# Reading an interface, swap by swap: a nanobody and a PDZ domain-containing protein

The target is a PDZ domain-containing protein from Luteimonas, possibly just one domain of it: MRTRGLIMVAGLLAAGFANAGTGCELRLRPETSGFFLNPTLEKVTVVEAAAVDPDRPCPFLAGDELLQINEQVVPGQKARQVMKYWESLSKGMRLDFSVRRDEQVISIIIN

The starting binder is a 113-residue nanobody: EVQLVESGGGVVQPGGSLRLSCVASRILSSKSMMAWYRQTPGNQRDWLATIVGKDKLTYADSVKGRFTVSRDNAKNTVYLQMNSLRPEDTALYYCRDFTGDYWGQGTLVTVSS

The predicted pose of the binder on its target:
Amino acid sequence: MRTRGLIMVAGLLAAGFANAGTGCELRLRPETSGFFLNPTLEKVTVVEAAAVDPDRPCPFLAGDELLQINEQVVPGQKARQVMKYWESLSKGMRLDFSVRRDEQVISIIIN
Amino acid sequence: EVQLVESGGGVVQPGGSLRLSCVASRILSSKSMMAWYRQTPGNQRDWLATIVGKDKLTYADSVKGRFTVSRDNAKNTVYLQMNSLRPEDTALYYCRDFTGDYWGQGTLVTVSS
């Protein structure tokens, strides 16, 4: 049960990054709990990060844990809520990602 | 390594209030992300509230309007003010430091008549 929403959630979050103009192709690994149709996201980790355009470096690194995107918290939230937030984002919006990297909280800004 | 110590739990009547404290063993940075969770027996930990820095606050729908997270950097402490408590708020309450992924040991809150 814990893995059933994994591919859908990871694919949607990665597509959202591309739609927001991040310049990244991301492979995400969610750890989930609870009901499989709307699981709780316990932790979302970047497994792989690659620049889509070689002239625009990807600011995410493998091992980054996604903590917050603007006002949307990720750990402890329902997967559908986070996915709905992603669908509401438009290209060109300022995005302030908070990620945990090497025991630090890093802010990644995308304009 | 960070040690987190929660306190302020206890027994309270429905409709009552409690203020929980979480004291960190080292100075929390201005960019630290701290959160409160709770857990009932046999269940996963539920996220309740997050504070990033001084003023980036987010709440779970189940506690929005009743609970308030705040911090006092001079005391190296994060607070959870819980108002209008209900029997379903009975749980073990944990604070979490996302900077190094540390957890406290929890403080028990019991809401009963």

The site spans strands and loops of the target, mainly from Leu67 to Gln77 and from Asp96 to Ile109. Residues are numbered sequentially along each chain, not by an antibody scheme. All structures and outcomes here are computed, so experiments might tell a different story. Each variant is built on the current lead and compared with it, beginning with the starting nanobody, which has no reliable modelled pose.

## 1. What does T58Q do?

This swap lengthens a polar side chain in CDR2. Without a reliable pose, no contacts can be assigned to the binder's Thr58. Computed binding goes down, and the start remains the lead. The variant's placement is also uncertain, so contacts offer no explanation.

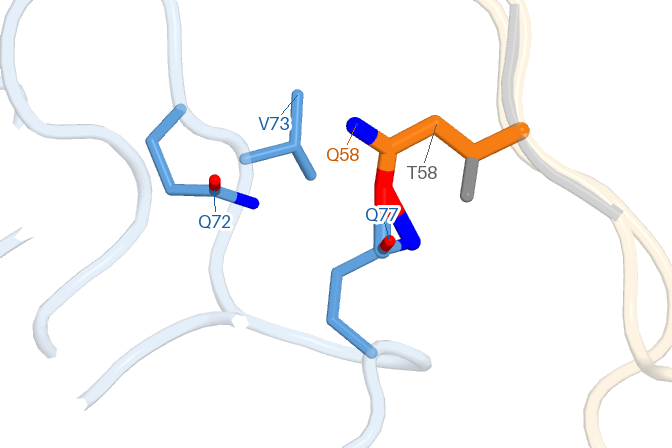
T58Q near target Gln72, Val73 and Gln77, with the old binder laid onto the new pose (old side chain gray, new one orange, target residues blue). The close-ups each come from a single predicted structure, whose polar contacts are dashed; only those that persist from model to model count as bonds in the text.

## 2. How does F98Y fare?

The binder's Phe98, in CDR3 and likewise without known partners, gains a hydroxyl. The swap is predicted to be beneficial and is carried forward. A credible pose appears, with Tyr98 lying against target Leu67 and Pro75 and its backbone hydrogen-bonding to target Arg100. An aromatic ring suits that nonpolar patch, but Phe has one too, and the contacts do not show why the hydroxyl helps.

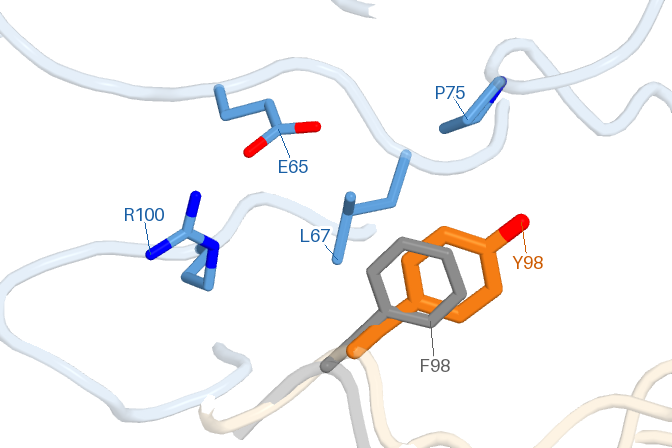
F98Y with target Glu65, Leu67, Pro75 and Arg100.

## 3. What follows from Y98I?

A branched aliphatic side chain replaces the ring resting on target Leu67 and Pro75. Computed binding goes down sharply, so Tyr98 stays. The variant has no dependable pose, suggesting that hydrophobicity alone is not enough here.

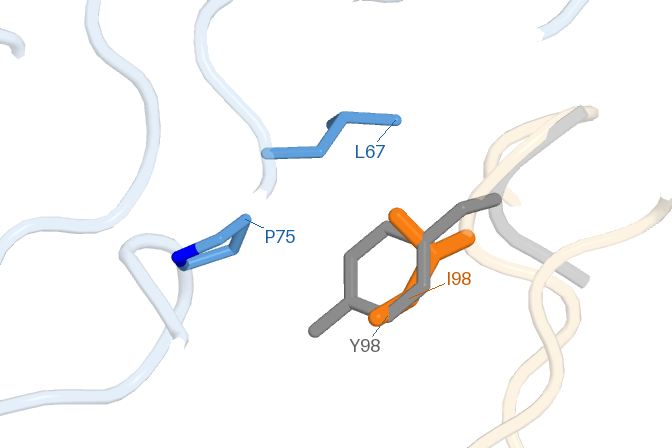
Y98I beside target Leu67 and Pro75.

## 4. What is the effect of M33F?

In CDR1, the binder's Met33 leans on target Leu67, and this swap makes it aromatic. The change is predicted to be neutral and is not kept. Phe33 reaches target Gln68 and Val73 as well as Leu67, and binder Trp47 meets target Gly76. However, binder Lys31, Tyr37 and Gln44 each lose a hydrogen bond to the target, so gains and losses may cancel.

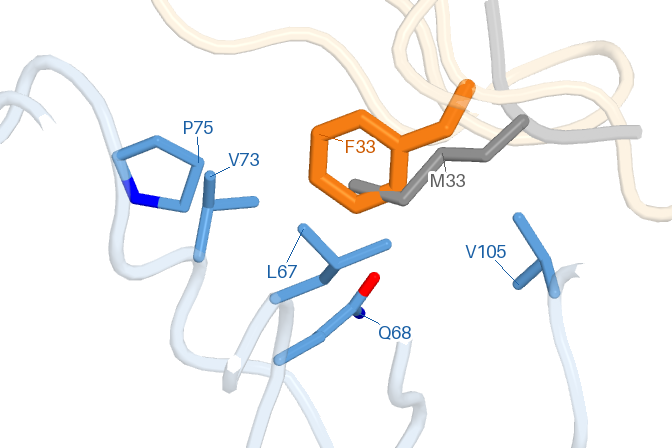
M33F among target Leu67, Gln68, Val73, Pro75 and Val105.

## 5. What do V52N and T58S do together?

Both swaps lie in CDR2. Binder Val52 only grazes target Gln68, Ser98 and Val105, while binder Thr58 hydrogen-bonds to Gln68 and rests against Glu71 and Val73 of the target. The variant is superior by the score and becomes the current lead.

Asn52 now supplies the hydrogen bond to target Gln68, and Ser58 makes only faint contact. Binder Trp47 and Thr50 settle onto target Gly76 and Val73, respectively, and binder Lys54 takes over from Lys56 in a salt bridge with target Asp96. Binder Lys31 and Tyr37 lose hydrogen bonds to the target backbone. CDR2 may simply sit better, but this variant cannot separate the two swaps.

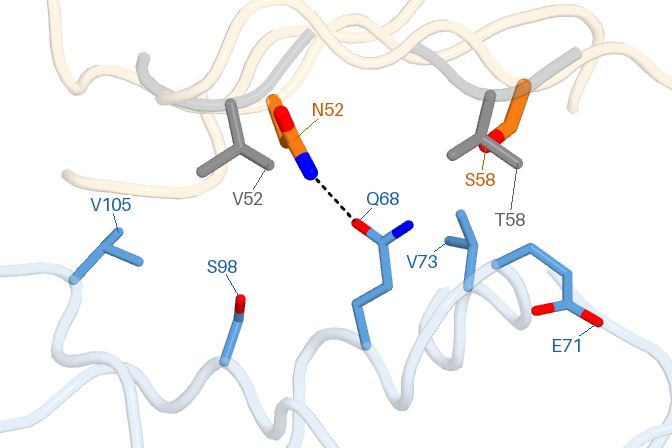
V52N and T58S with target Gln68, Glu71, Val73, Ser98 and Val105.

## 6. Where does N52I lead?

The binder amide that hydrogen-bonds to target Gln68 becomes a nonpolar side chain. Computed binding goes down, and Asn52 is retained. Ile52 just brushes target Gln68 and Ser98, the salt bridge to target Asp96 reverts to binder Lys56, and binder Trp47 and Thr99 lose some packing. The missing hydrogen bond probably matters, since Ile cannot satisfy a glutamine's polar tip.

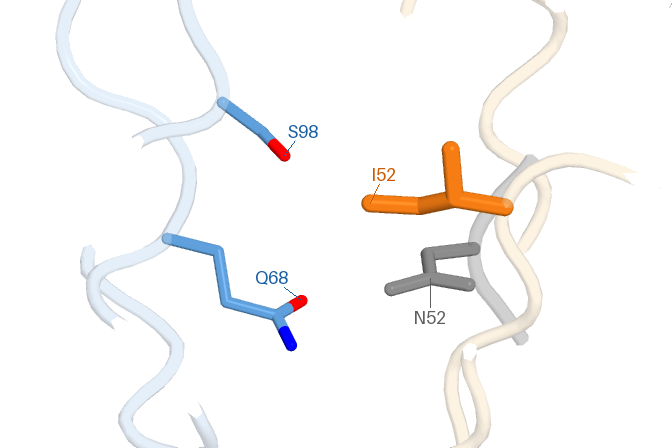
N52I next to target Gln68 and Ser98.

## 7. How does T99V compare?

Binder Thr99, in CDR3, sits against target Val105. Val has nearly the same shape, with a methyl in place of the hydroxyl. The swap is predicted to be deleterious and is dropped. Val99 makes a backbone hydrogen bond to target Arg100 but no longer packs against Val105. With target Glu103 and Gln104 nearby, a wholly nonpolar side chain may be a poor match.

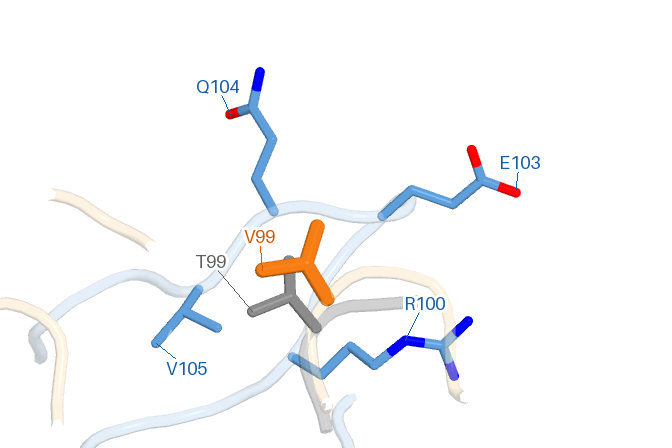
T99V with target Arg100, Glu103, Gln104 and Val105.

## 8. What happens with Y98K?

A flexible, positively charged chain replaces the binder's ring on target Leu67 and Pro75. The variant is far inferior by the score, leaving the lead unchanged. No trustworthy pose remains. Lys, like Ile, lacks the flat face that this patch seems to favor, and it would bring a charge to nonpolar neighbors.

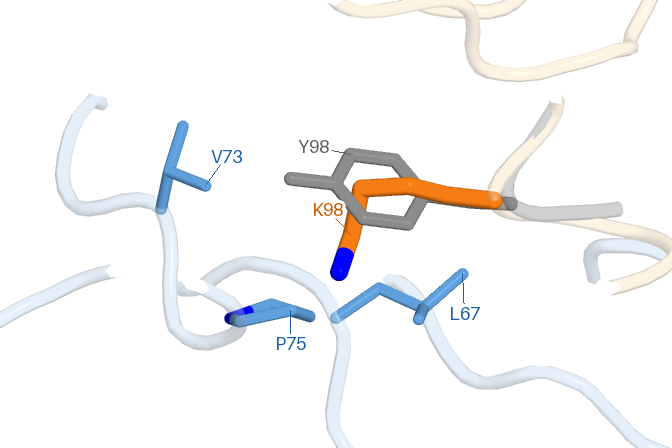
Y98K, with the variant laid onto the earlier design's pose, near target Leu67, Val73 and Pro75.

## 9. What comes of T50F?

Binder Thr50, in CDR2, nestles against target Val73, and Phe offers a much larger nonpolar surface. The swap is predicted to be strongly deleterious, so Thr50 stays. The complex can no longer be modelled with confidence. The ring may be too big for the space, or the threonine's hydroxyl may be missed.

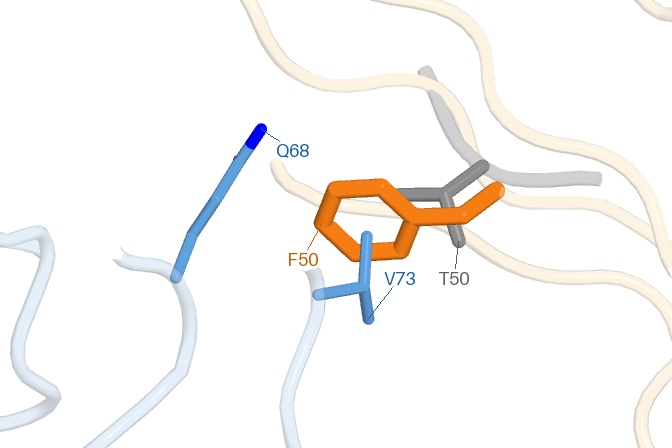
T50F beside target Gln68 and Val73.

## 10. What does N52Y change?

A large aromatic side chain replaces the binder's hydrogen-bond partner for target Gln68. This variant is inferior by the score and is set aside. Tyr52 lies on target Ser98 and Val105 without bonding to Gln68. As with Ile52, binder Lys56 takes the salt bridge from Lys54, and binder Thr99 leaves target Val105. The new packing apparently cannot repay those changes.

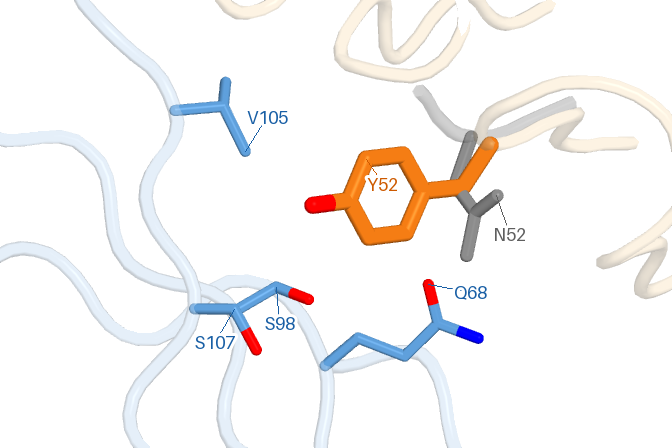
N52Y among target Gln68, Ser98, Val105 and Ser107.

## 11. How do T50P and D101S fare as a pair?

Binder Thr50 contacts target Val73, while binder Asp101, in CDR3, makes only glancing contact with target Arg100. Computed binding goes down steeply, and neither swap is kept. The pose becomes unreliable. Proline could distort the binder's backbone, and Ser removes a negative charge near an arginine, but neither swap can be blamed alone.

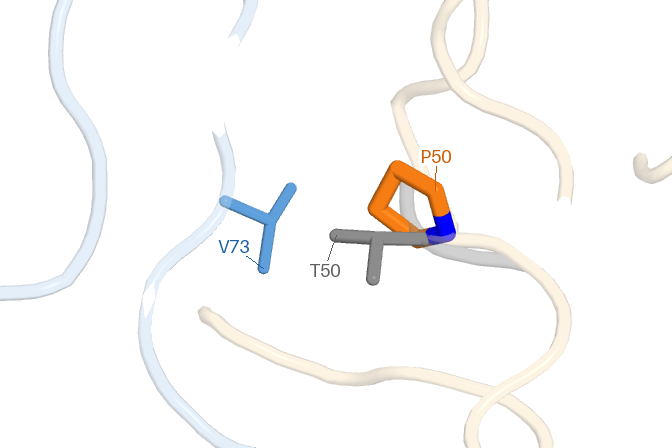
T50P near target Val73, with the variant laid onto the earlier design's pose.

## 12. What is the result of K54N?

Binder Lys54, in CDR2, forms the salt bridge with target Asp96, and Asn is shorter and uncharged. The swap is predicted to be deleterious, so Lys54 remains. Asn54 hardly reaches Asp96, though binder Tyr98 regains its backbone hydrogen bond to target Arg100. Loss of the charge pair is the likely cost.

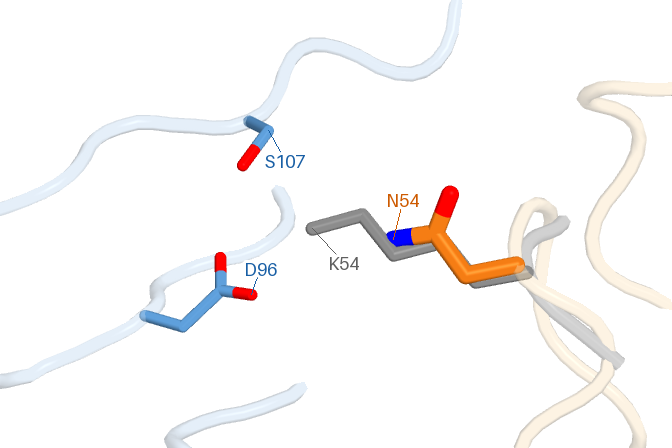
K54N with target Asp96 and Ser107.

## 13. What does T99R do?

The binder's small Thr99, resting on target Val105, gives way to a long, positively charged side chain. Computed binding goes up substantially, and this variant takes over as the current lead.

Arg99 lies along target Glu103 and Gln104. Elsewhere, binder Arg26 forms a salt bridge with Glu103, while binder Lys31 bonds backbone to backbone with target Val105 and binder Met33 packs against it. Arg99 makes no salt bridge itself, but its reach and charge plausibly suit this acidic spot and help seat CDR1.

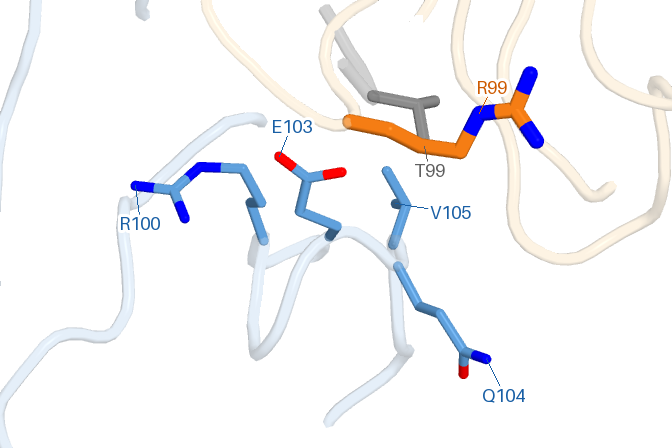
T99R with target Arg100, Glu103, Gln104 and Val105.

## 14. How does K31M compare?

Binder Lys31, in CDR1, rests on target Gln104 and shares a backbone hydrogen bond with target Val105. Met is also long, but carries no charge. Computed binding holds about level, and the lead keeps Lys31. Met31 only skims Val105, and binder Arg99 loses its contact with target Gln104. These contacts appear to be dispensable.

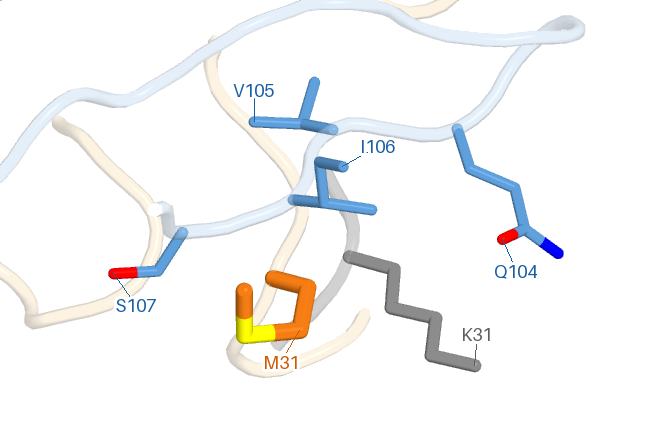
K31M near target Gln104, Val105, Ile106 and Ser107.

## 15. What follows from T50I?

Binder Thr50, against target Val73, becomes a somewhat larger residue that is still branched but has no hydroxyl. The variant is much inferior by the score and is discarded. As with Phe50, there is no reliable pose. Both replacements add bulk and remove polarity, so either change could be responsible.

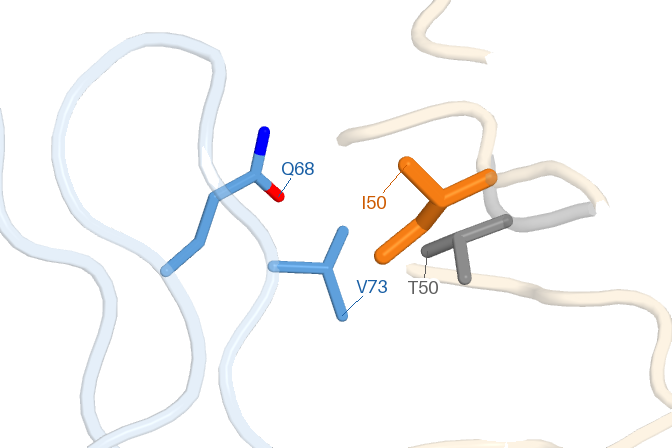
T50I beside target Gln68 and Val73.

## 16. What is the effect of K31L?

A branched nonpolar residue replaces the binder lysine that touches target Gln104 and bonds to the backbone of target Val105. The swap is predicted to be neutral and is not carried forward. Leu31 makes only slight contact with Val105. Together with Met31, this suggests that the position needs no positive charge.

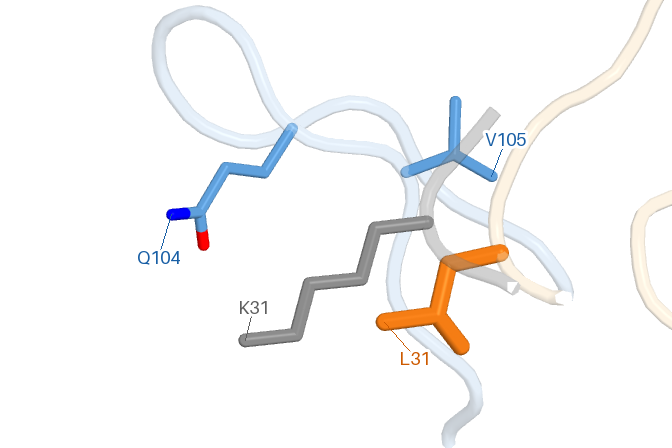
K31L with target Gln104 and Val105.

## 17. What happens with R99Q?

Binder Arg99, lying along target Glu103 and Gln104, becomes a shorter, uncharged polar residue. Computed binding goes down by a wide margin, so Arg99 stays.

Gln99 still packs against both residues and adds hydrogen bonds involving target Arg100 and the Glu103 backbone. Yet the contacts that binder Arg26, Lys31 and Met33 gained with Arg99 all vanish. More local hydrogen bonds do not seem to replace arginine's charge and reach.

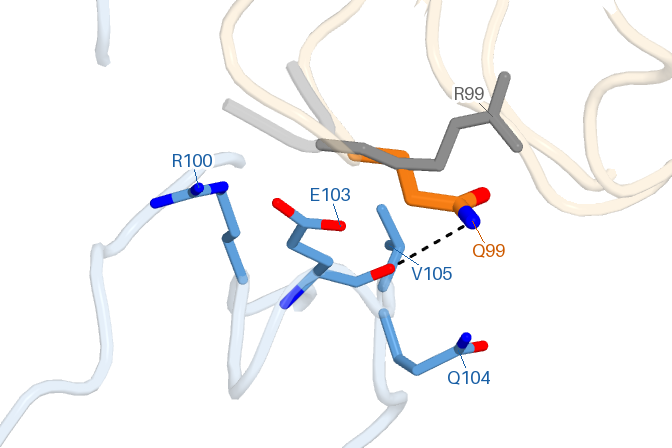
R99Q with target Arg100, Glu103, Gln104 and Val105.

## 18. What do S58L and G100N do together?

Binder Ser58 lightly touches target Gln68, Glu71 and Val73, and binder Gly100, in CDR3, grazes target Arg100. The pair is predicted to be highly deleterious, and the lead stands.

Both new side chains remain marginal contacts. Binder Asp101 gains salt bridges with target Lys43 and Arg100 but comes close to the like-charged target Glu65. Binder Arg26 and Tyr102 lose their bonds to target Glu103, and binder Asn52 loses its bond to target Gln68. Replacing a flexible glycine may reshape CDR3, though the two swaps cannot be judged separately.

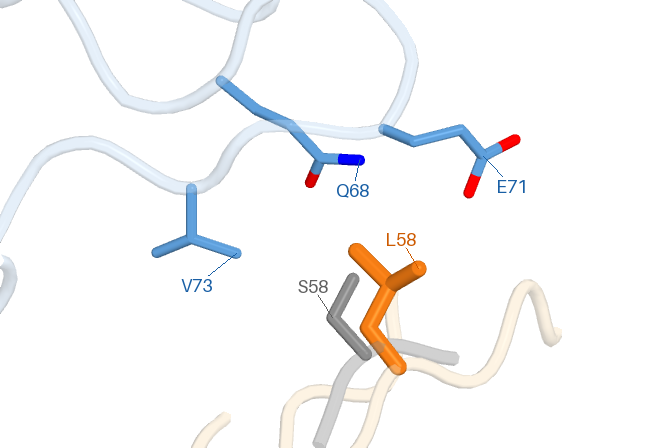
S58L near target Gln68, Glu71 and Val73.

## What this target wants from a binder

The best design carries V52N, T58S, F98Y and T99R: EVQLVESGGGVVQPGGSLRLSCVASRILSSKSMMAWYRQTPGNQRDWLATINGKDKLSYADSVKGRFTVSRDNAKNTVYLQMNSLRPEDTALYYCRDYRGDYWGQGTLVTVSS

It is far superior to the start by the score, and its interface is modelled with confidence.

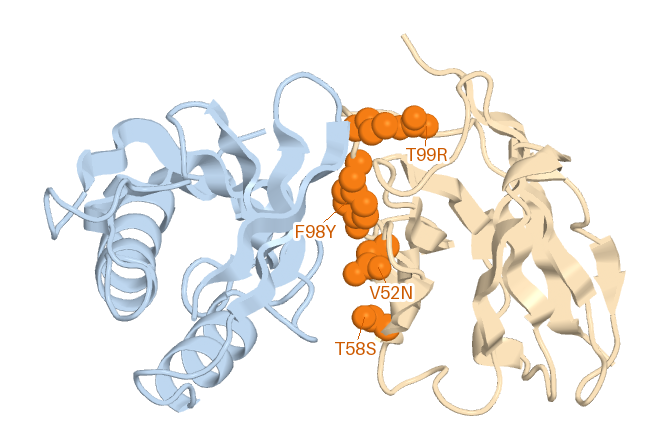
The whole final complex, with the target pale blue, the binder pale orange and the side chains that differ from the start as orange spheres.

The predictions favor a nonpolar core, with binder Tyr98 on target Leu67 and Pro75, and a small Thr50 on target Val73. Binder Met33 adds packing on target Leu67, Gln68 and Val105. The framework contributes too, with Trp47 on target Val73, Gly76 and Gln77, and Gln44 hydrogen-bonding to target Ser33, though neither was varied.

Around that core, they favor matched polar partners. Binder Asn52 offers an amide to target Gln68, and binder Lys54 pairs with target Asp96 while hydrogen-bonding to target Ser107. The long, positive Arg99 lies beside target Glu103, which binder Arg26 and Tyr102 also engage.

There is some freedom in the binder at position 31, which accepts Met or Leu, and at 33, which accepts Phe. The predictions argue against non-aromatic residues at 98, larger nonpolar ones at 50, trading the amide at 52 for packing, and removing the positive charge at 54 or 99.